# Side-chain replacements in a minibinder against GemA

Target, the GemA protein: MTFTDSAASRKADLAKIHIAKKQLGLDDDTYRAMLQAHGGTSSSKDLTSAGAARVLAHLRRAGFKATAPSKGRRPSTTADRSALLGKIEAQLADAGRPWSYADSMANRMFKVDKVSWLDAEQMGKIIAALSYDAQRRSPVKTGE

Starting minibinder: QYFFTKREMEGRRFMEDFDDNFEKYGEFLSKEYYENTLYELLRIISFDELKYLAKTDPEFDKQFDKLMDKLD

This is the structural model for those sequences.
């Protein structure tokens, strides 16, 4: 009577483990060593339900505060755009560029002064352009 | 026939949007993108709602697995 419910529970536990990794700032080596020591595997996708529970017990001792309720900020269409803005922020930081760079792109591409005013489809186009350009510039030193 | 709350419906739509972006841009998206995506999903729905959707909506379940695979 736990098979289907156990599979869904396991997925929720895996989500918790990934949130805890980010919350506690664990680097990948520390994270994988923890999964091996407490969960029996170095990959989260290979954790059993029992293994995931052991890892979570350890994480709670290390200071993780699992968030159980969905009562955070009320989600909305704005929440979708907030997630996409987070992606854009990460891409800008990686490229060493200010927010004004993204606002300029929004103005050029869509006649919108703030990237935060774009809809999700438009933000996706910004993300794609930033991702593609960064990847082409990173691996090889070229004289464009 | 399944009933979905407003938050559960928003979680479903969020993952549909993720799946569309993944299909179109996935090879160019960073690991940080996937981490932020999980974080933003869990600002919309609870862990219990995630469990319910994974049990009752096969498309959501598949989409969530795609996300989790990228986090590994």
């Amino acid at each position: 009577m736990t098979f289907t419910d156990s599979a869904a529970s396991r997925k929720a536990d895996l989500a918790k483990i990934h949130i805890a990794k980010k919350q506690l700032g664990l680097d990948d080596d520390t994270y994988r060593a923890m999964l091996q020591a407490h969960g029996g595997t170095s990959s989260s996708k290979d954790l059993t339900s029992a293994g995931a529970a052991r890892v979570l017990a350890h994480l709670r001792r290390a200071g993780f505060k699992a968030t159980a309720p969905s009562k955070g900020r009320r989600p909305s269409t704005t929440a979708d755009r907030s997630a996409l803005l987070g992606k854009i922020e990460a891409q800008l930081a990686d490229a060493g560029r200010p927010w004004s760079y993204a606002d300029s792109m929004a103005n050029r591409m869509f006649k919108v002064d703030k990237v935060s005013w774009l809809d999700a489809e438009q933000m996706g186009k910004i993300i794609a352009a930033l991702s593609y350009d960064a990847q082409r510039r990173s691996p090889v030193k070229t004289g464009e | 026939q399944y009933f979905f709350t407003k938050r559960e419906m928003e979680g479903r739509r969020f993952m549909e949007d993720f799946d569309d972006n993944f299909e179109k841009y996935g090879e160019f998206l960073s690991k940080e993108y996937y981490e932020n995506t999980l974080y933003e999903l869990l600002r919309i729905i609870s862990f219990d709602e995630l469990k319910y959707l994974a049990k009752t909506d096969p498309e959501f379940d598949k989409q969530f697995d795609k996300l989790m695979d990228k986090l590994d």

All structures and binding changes described here were predicted by a computational model, and none was observed experimentally.

## N36F and E49H

The binder with N36F and E49H was predicted to fall far short of the starting design, which remained the running best. Binder Asn36, in helix 2, had hydrogen-bonded to target Lys22, whereas binder Glu49, in helix 3, had no stable partner. Losing that bond may have mattered, but the candidate could not be placed reliably on the target.

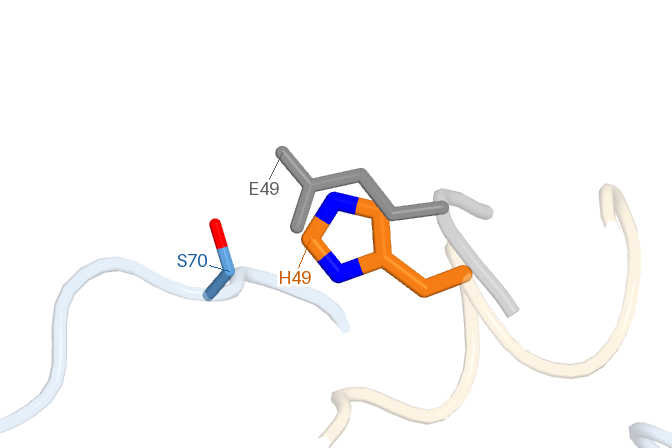
E49H overlaid on the earlier pose near target Ser70, with the old side chain gray, the new one orange and the target blue. These views use one predicted model apiece and draw its polar contacts as dashes; the text counts only contacts that most of the models share.

## E49I

E49I was judged roughly neutral for predicted binding and was not kept. Neither side chain engaged the target steadily, which may explain the tolerance, although the binder shifted toward target Ala68 and Pro69.

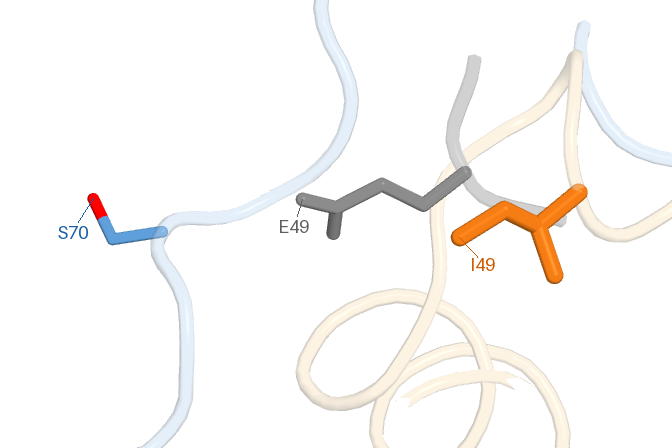
E49I near target Ser70.

## L71T

L71T left a far weaker predicted binder and was discarded. Binder Leu71, in helix 4, had rested against target His18. No reliable arrangement emerged with the shorter, more polar threonine, suggesting that this hydrophobic contact helped anchor the binder.

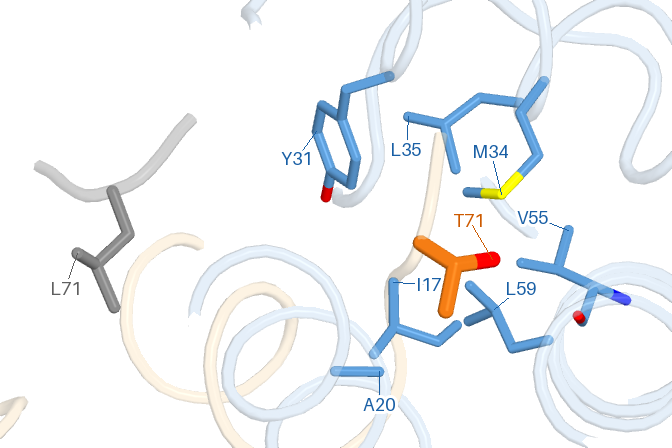
L71T overlaid on the earlier pose, with target residues including Ile17, Tyr31 and Leu35.

## D20N, R43N, A54L and K55A

Modelling D20N, R43N, A54L and K55A together suggested better binding, and this candidate became the running best. In binder helix 3, Ala54 had only grazed target Lys11, whereas leucine packed against both Ala8 and Lys11. Binder Ala55 gave up the lysine's salt bridge to target Asp5 and lay against Phe3 and Asp5 instead. Binder position 20 stayed out of steady contact and position 43 remained marginal. Fuller hydrophobic packing was a plausible cause, but the pose shifted and no single replacement could be credited.

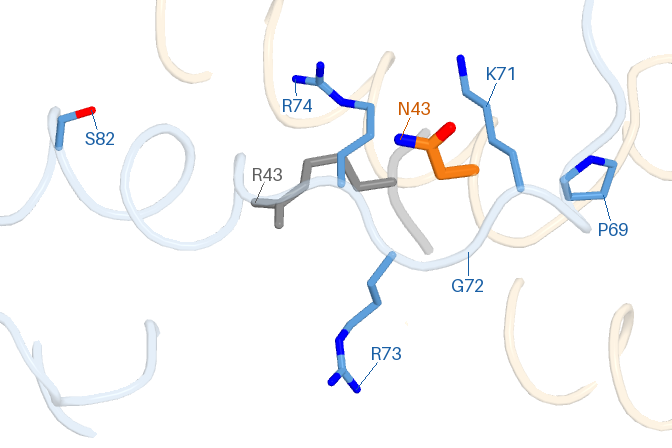
R43N near target Pro69, Gly72, Arg73 and Arg74.

## N43R

The binder with the reversion N43R roughly matched the running best in predicted binding, so Asn43 stayed. Arginine made firmer contact from helix 2 with target Pro69, to no evident benefit. The preceding gain therefore probably arose among the other replacements.

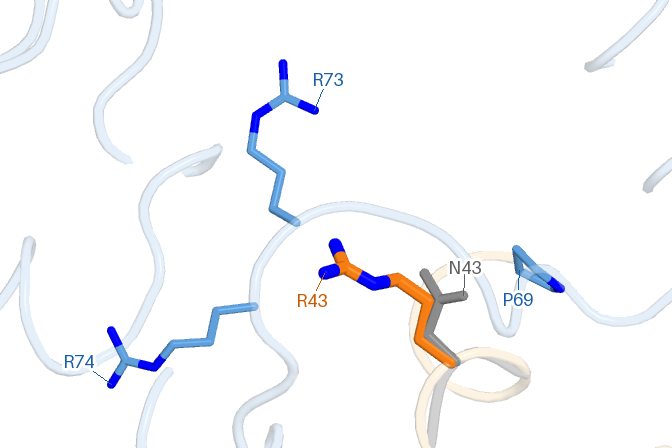
N43R near target Pro69, Arg73 and Arg74.

## F28Y and K51E

F28Y with K51E was a predicted winner, and both were carried forward. In binder helix 3, Lys51 had touched target Ser9 and Ala12; in the shifted pose, glutamate lay against Ala8 and Ser9 and hydrogen-bonded to the serine. An acid may also have suited this lysine-rich target helix. Binder Tyr28, in helix 1, gained only a glancing contact with target Glu89, though a contribution could not be excluded.

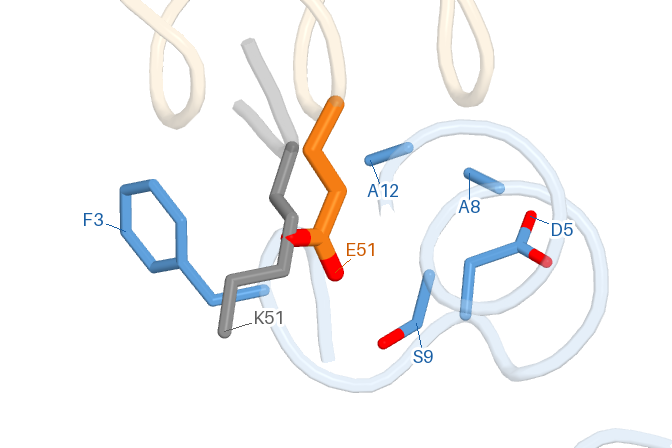
K51E beside target Ala8, Ser9 and Ala12.

## Y39E

Y39E produced a stronger predicted binder and joined the running best. Binder Tyr39, in helix 2, had lain against target Ile19 and Lys22. As the pose adjusted, glutamate preserved both contacts and added a salt bridge to Lys22, so charge complementarity was the likely benefit.

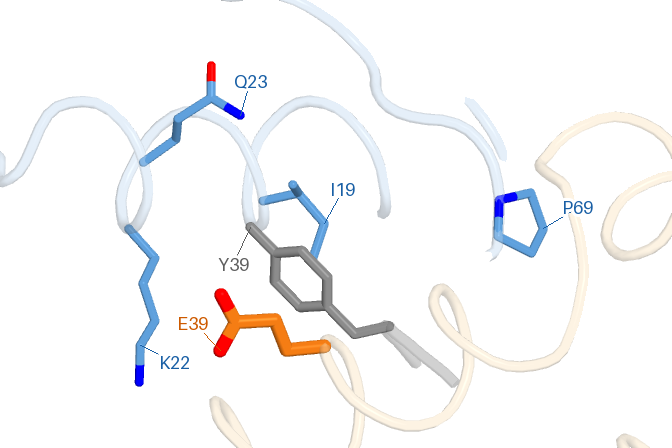
Y39E beside target Ile19, Lys22 and Gln23.

## L54V and L71N

Calculations on L54V with L71N indicated much poorer binding, and both leucines stayed. Binder Val54 still met target Ala8 and Lys11, and binder Asn71 still met target His18, but the pose moved and the bond from binder Asn36 to target Lys22 disappeared. The result echoed L71T, although the smaller valine may also have contributed.

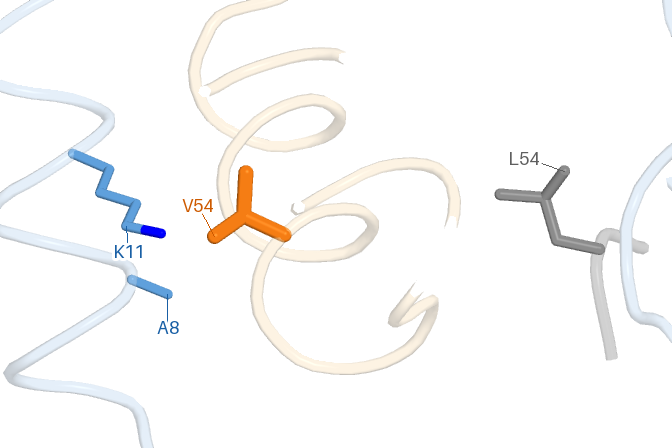
L54V beside target Ala8 and Lys11.

## L42R

The binder with L42R was predicted to underperform the running best and was set aside. Binder Leu42, in helix 2, had by then only brushed target Pro69. Arginine reached target Ile19 and Ala68 and hydrogen-bonded to the backbone of Thr67. These added contacts did not explain the decline.

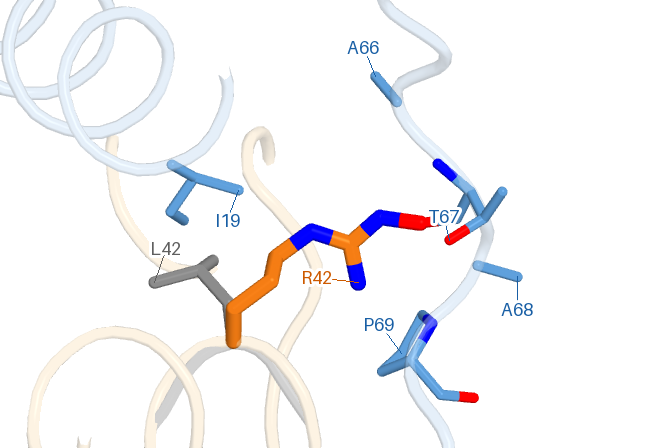
L42R among target Ile19, Thr67, Ala68 and Pro69.

## E39R, F47N, E51P and L71F

The combination of E39R, F47N, E51P and L71F counted as a loss for predicted binding and was not adopted. Binder Arg39 forfeited the salt bridge to target Lys22. Binder Phe47, in helix 3, had covered target Ala15, Lys16 and Ala66, of which asparagine retained only Lys16. Binder Pro51 touched target Ala8 and Ala12 but may have strained its helix, while binder Phe71 stayed on target His18. The individual effects could not be separated.

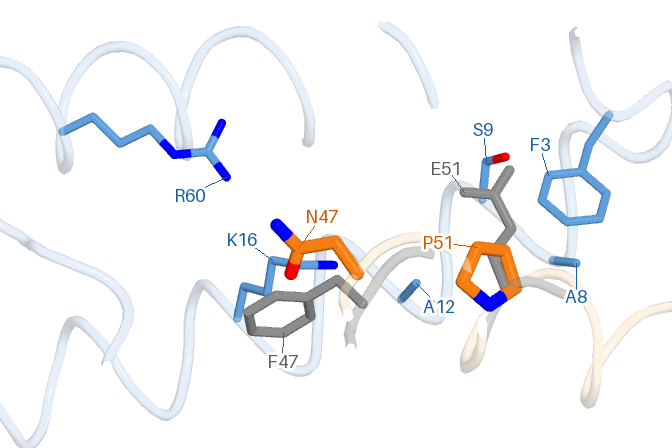
E51P and F47N near target Ala8, Ser9, Ala12 and Lys16.

## K31R and L54G

K31R and L54G left the binder weaker in the model, and neither was kept. In binder helix 2, Arg31 escaped the lysine's proximity to target Arg32, but lost a salt bridge to Asp28 and remained near the like-charged Lys21. Binder Gly54 scarcely reached target Ala8. Lost leucine packing and a more flexible helix were plausible contributors.

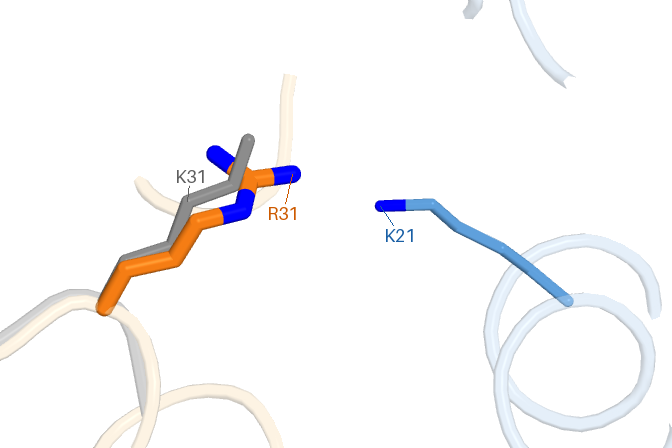
K31R near target Lys21.

## N36E and L71N

Modelling N36E with L71N pointed to far poorer binding, and the pair was rejected. The binder adopted a different pose, in which its Glu36 had no steady partner to replace target Lys22 and its Asn71 hardly met target His18. An added acid thus did not guarantee a salt bridge to a nearby lysine.

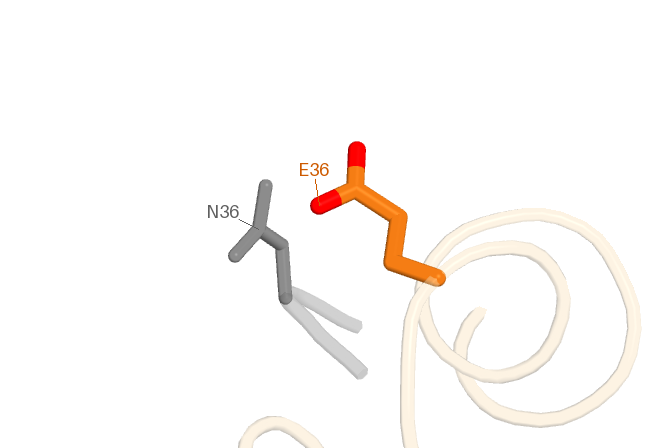
N36E, with no target residue close enough to be drawn.

## M68Y and D72Q

The binder with M68Y and D72Q trailed the running best by a wide predicted margin and was dropped. In binder helix 4, Met68 had spanned target Leu14 and His18; tyrosine lost His18 while hydrogen-bonding to target Ser44 and the Leu14 backbone. At the binder's terminus, Gln72 still bonded to target Ser43 and Ser44 but lost the backbone hydrogen bond to Arg32. The new polar contacts apparently did not offset the altered packing or the missing charge near target Lys45.

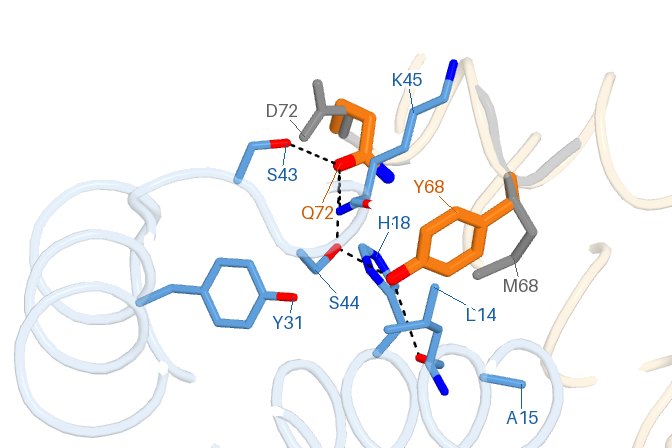
D72Q and M68Y near target Leu14, His18, Ser43, Ser44 and Lys45.

## L54E and M68W

L54E with M68W was a heavy loser for computed binding and went no further. Binder Glu54 retained target Ala8 and Lys11, and binder Trp68 added target Ala15 to Leu14 and His18. However, the pose shifted, separating binder Leu38 from target Ala15 and binder Leu50 from target Ala12. Excess bulk or a charge at a packing site may have disturbed the fit.

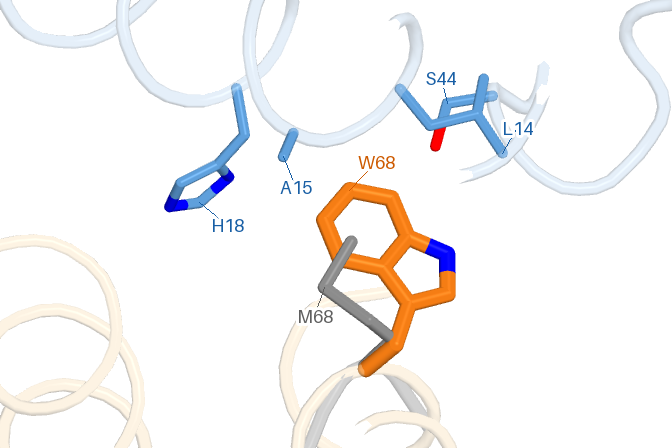
M68W beside target Leu14, Ala15 and His18.

## D65H

D65H yielded a much weaker predicted binder, so the aspartate stayed. Binder Asp65, in helix 4, had formed a salt bridge with target Lys11, which a mostly neutral histidine would replace poorly. The model found no dependable pose, consistent with an anchoring role for that charge pair.

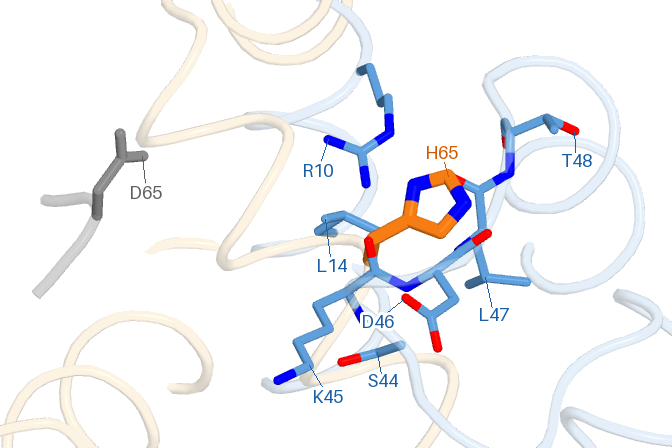
D65H overlaid on the earlier pose, with target residues including Arg10, Leu14 and Lys45.

## R7W

Calculations on R7W suggested poorer binding, and it was not retained. Neither arginine nor tryptophan at this site in binder helix 1 touched the target consistently, so the contacts offered no explanation.

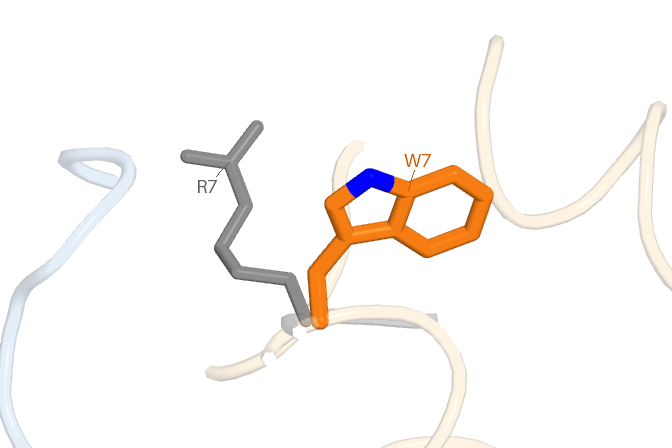
R7W, with no target residue near enough to appear.

## A55P

The binder with A55P fell below the running best in the predictions, and alanine was kept. Binder Ala55 had contacted target Phe3 and Asp5, whereas proline met Asp5 and Ala8. Binder Met68 also lost target His18. Proline lacks a backbone amide hydrogen and may have distorted helix 3.

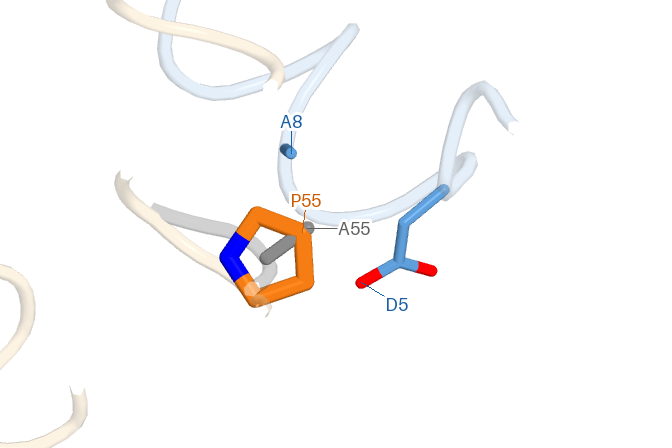
A55P beside target Asp5 and Ala8.

## L71G

L71G amounted to a large loss in predicted binding and was rejected. Glycine removed the side chain that had covered target His18, and the binder could no longer be positioned with confidence. As with L71T, changing this leucine alone was enough.

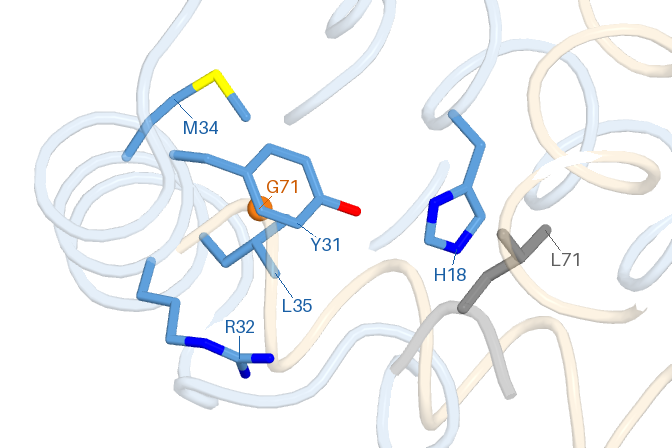
L71G overlaid on the earlier pose near target His18, Tyr31 and Arg32.

## E35W and L54S

E35W and L54S left a far weaker modelled binder and were discarded. In binder helix 2, Trp35 exchanged the glutamate's salt bridge to target Lys21 for packing against His18 and Lys21. Binder Ser54 kept target Ala8 but lost Lys11. Either the missing charge or the reduced packing could have been responsible.

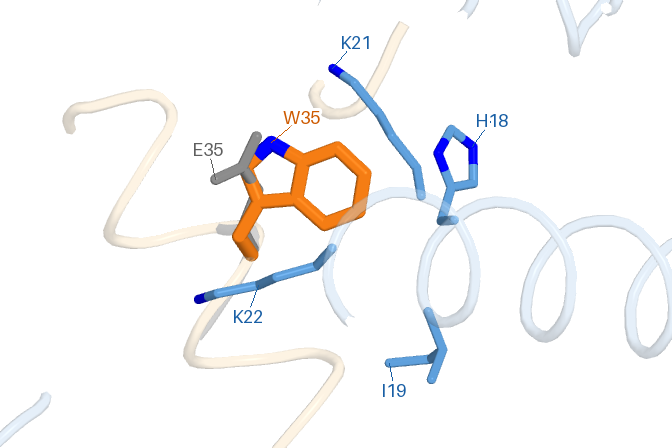
E35W beside target His18, Ile19, Lys21 and Lys22.

## The final design and the preferences of GemA

The best design overall emerged with Y39E and carried D20N, F28Y, Y39E, R43N, K51E, A54L and K55A. It was predicted to bind far better than the starting design, with a confidently modelled interface.

Final sequence: QYFFTKREMEGRRFMEDFDNNFEKYGEYLSKEYYENTLEELLNIISFDELEYLLATDPEFDKQFDKLMDKLD

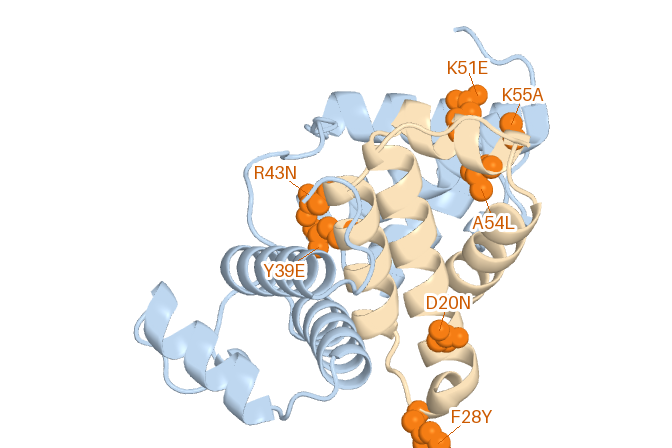
The final complex, with the target pale blue, the binder pale orange and the side chains that differ from the start as orange spheres.

The predictions favored acidic binder residues facing the target's lysines: Glu35 for Lys21, Glu39 for Lys22, and Asp61 and Asp65 for Lys11. Single replacements supported Glu39 and Asp65 most directly. The favored design also placed binder Asn36 against target Lys22, binder Glu51 beside target Ser9, and binder Asp72 against target Ser43 to Lys45.

Among these polar contacts, the predictions favored hydrophobic packing, most clearly binder Leu71 on target His18. Combined replacements gave less direct support to binder Leu54 on target Ala8 and Lys11, binder Met68 on target Leu14 and His18, and binder Phe47 on target Ala15 and Lys16.

On the binder, the predictions argued against small or polar residues at position 71, histidine at 65, proline at 55, arginine at 42 and tryptophan at 7. Candidates that replaced Leu54 or put a large aromatic at 68 also fared worse, though always alongside other changes. Positions 43 and 49 tolerated the replacements tried, and extra contacts alone did not ensure better predicted binding.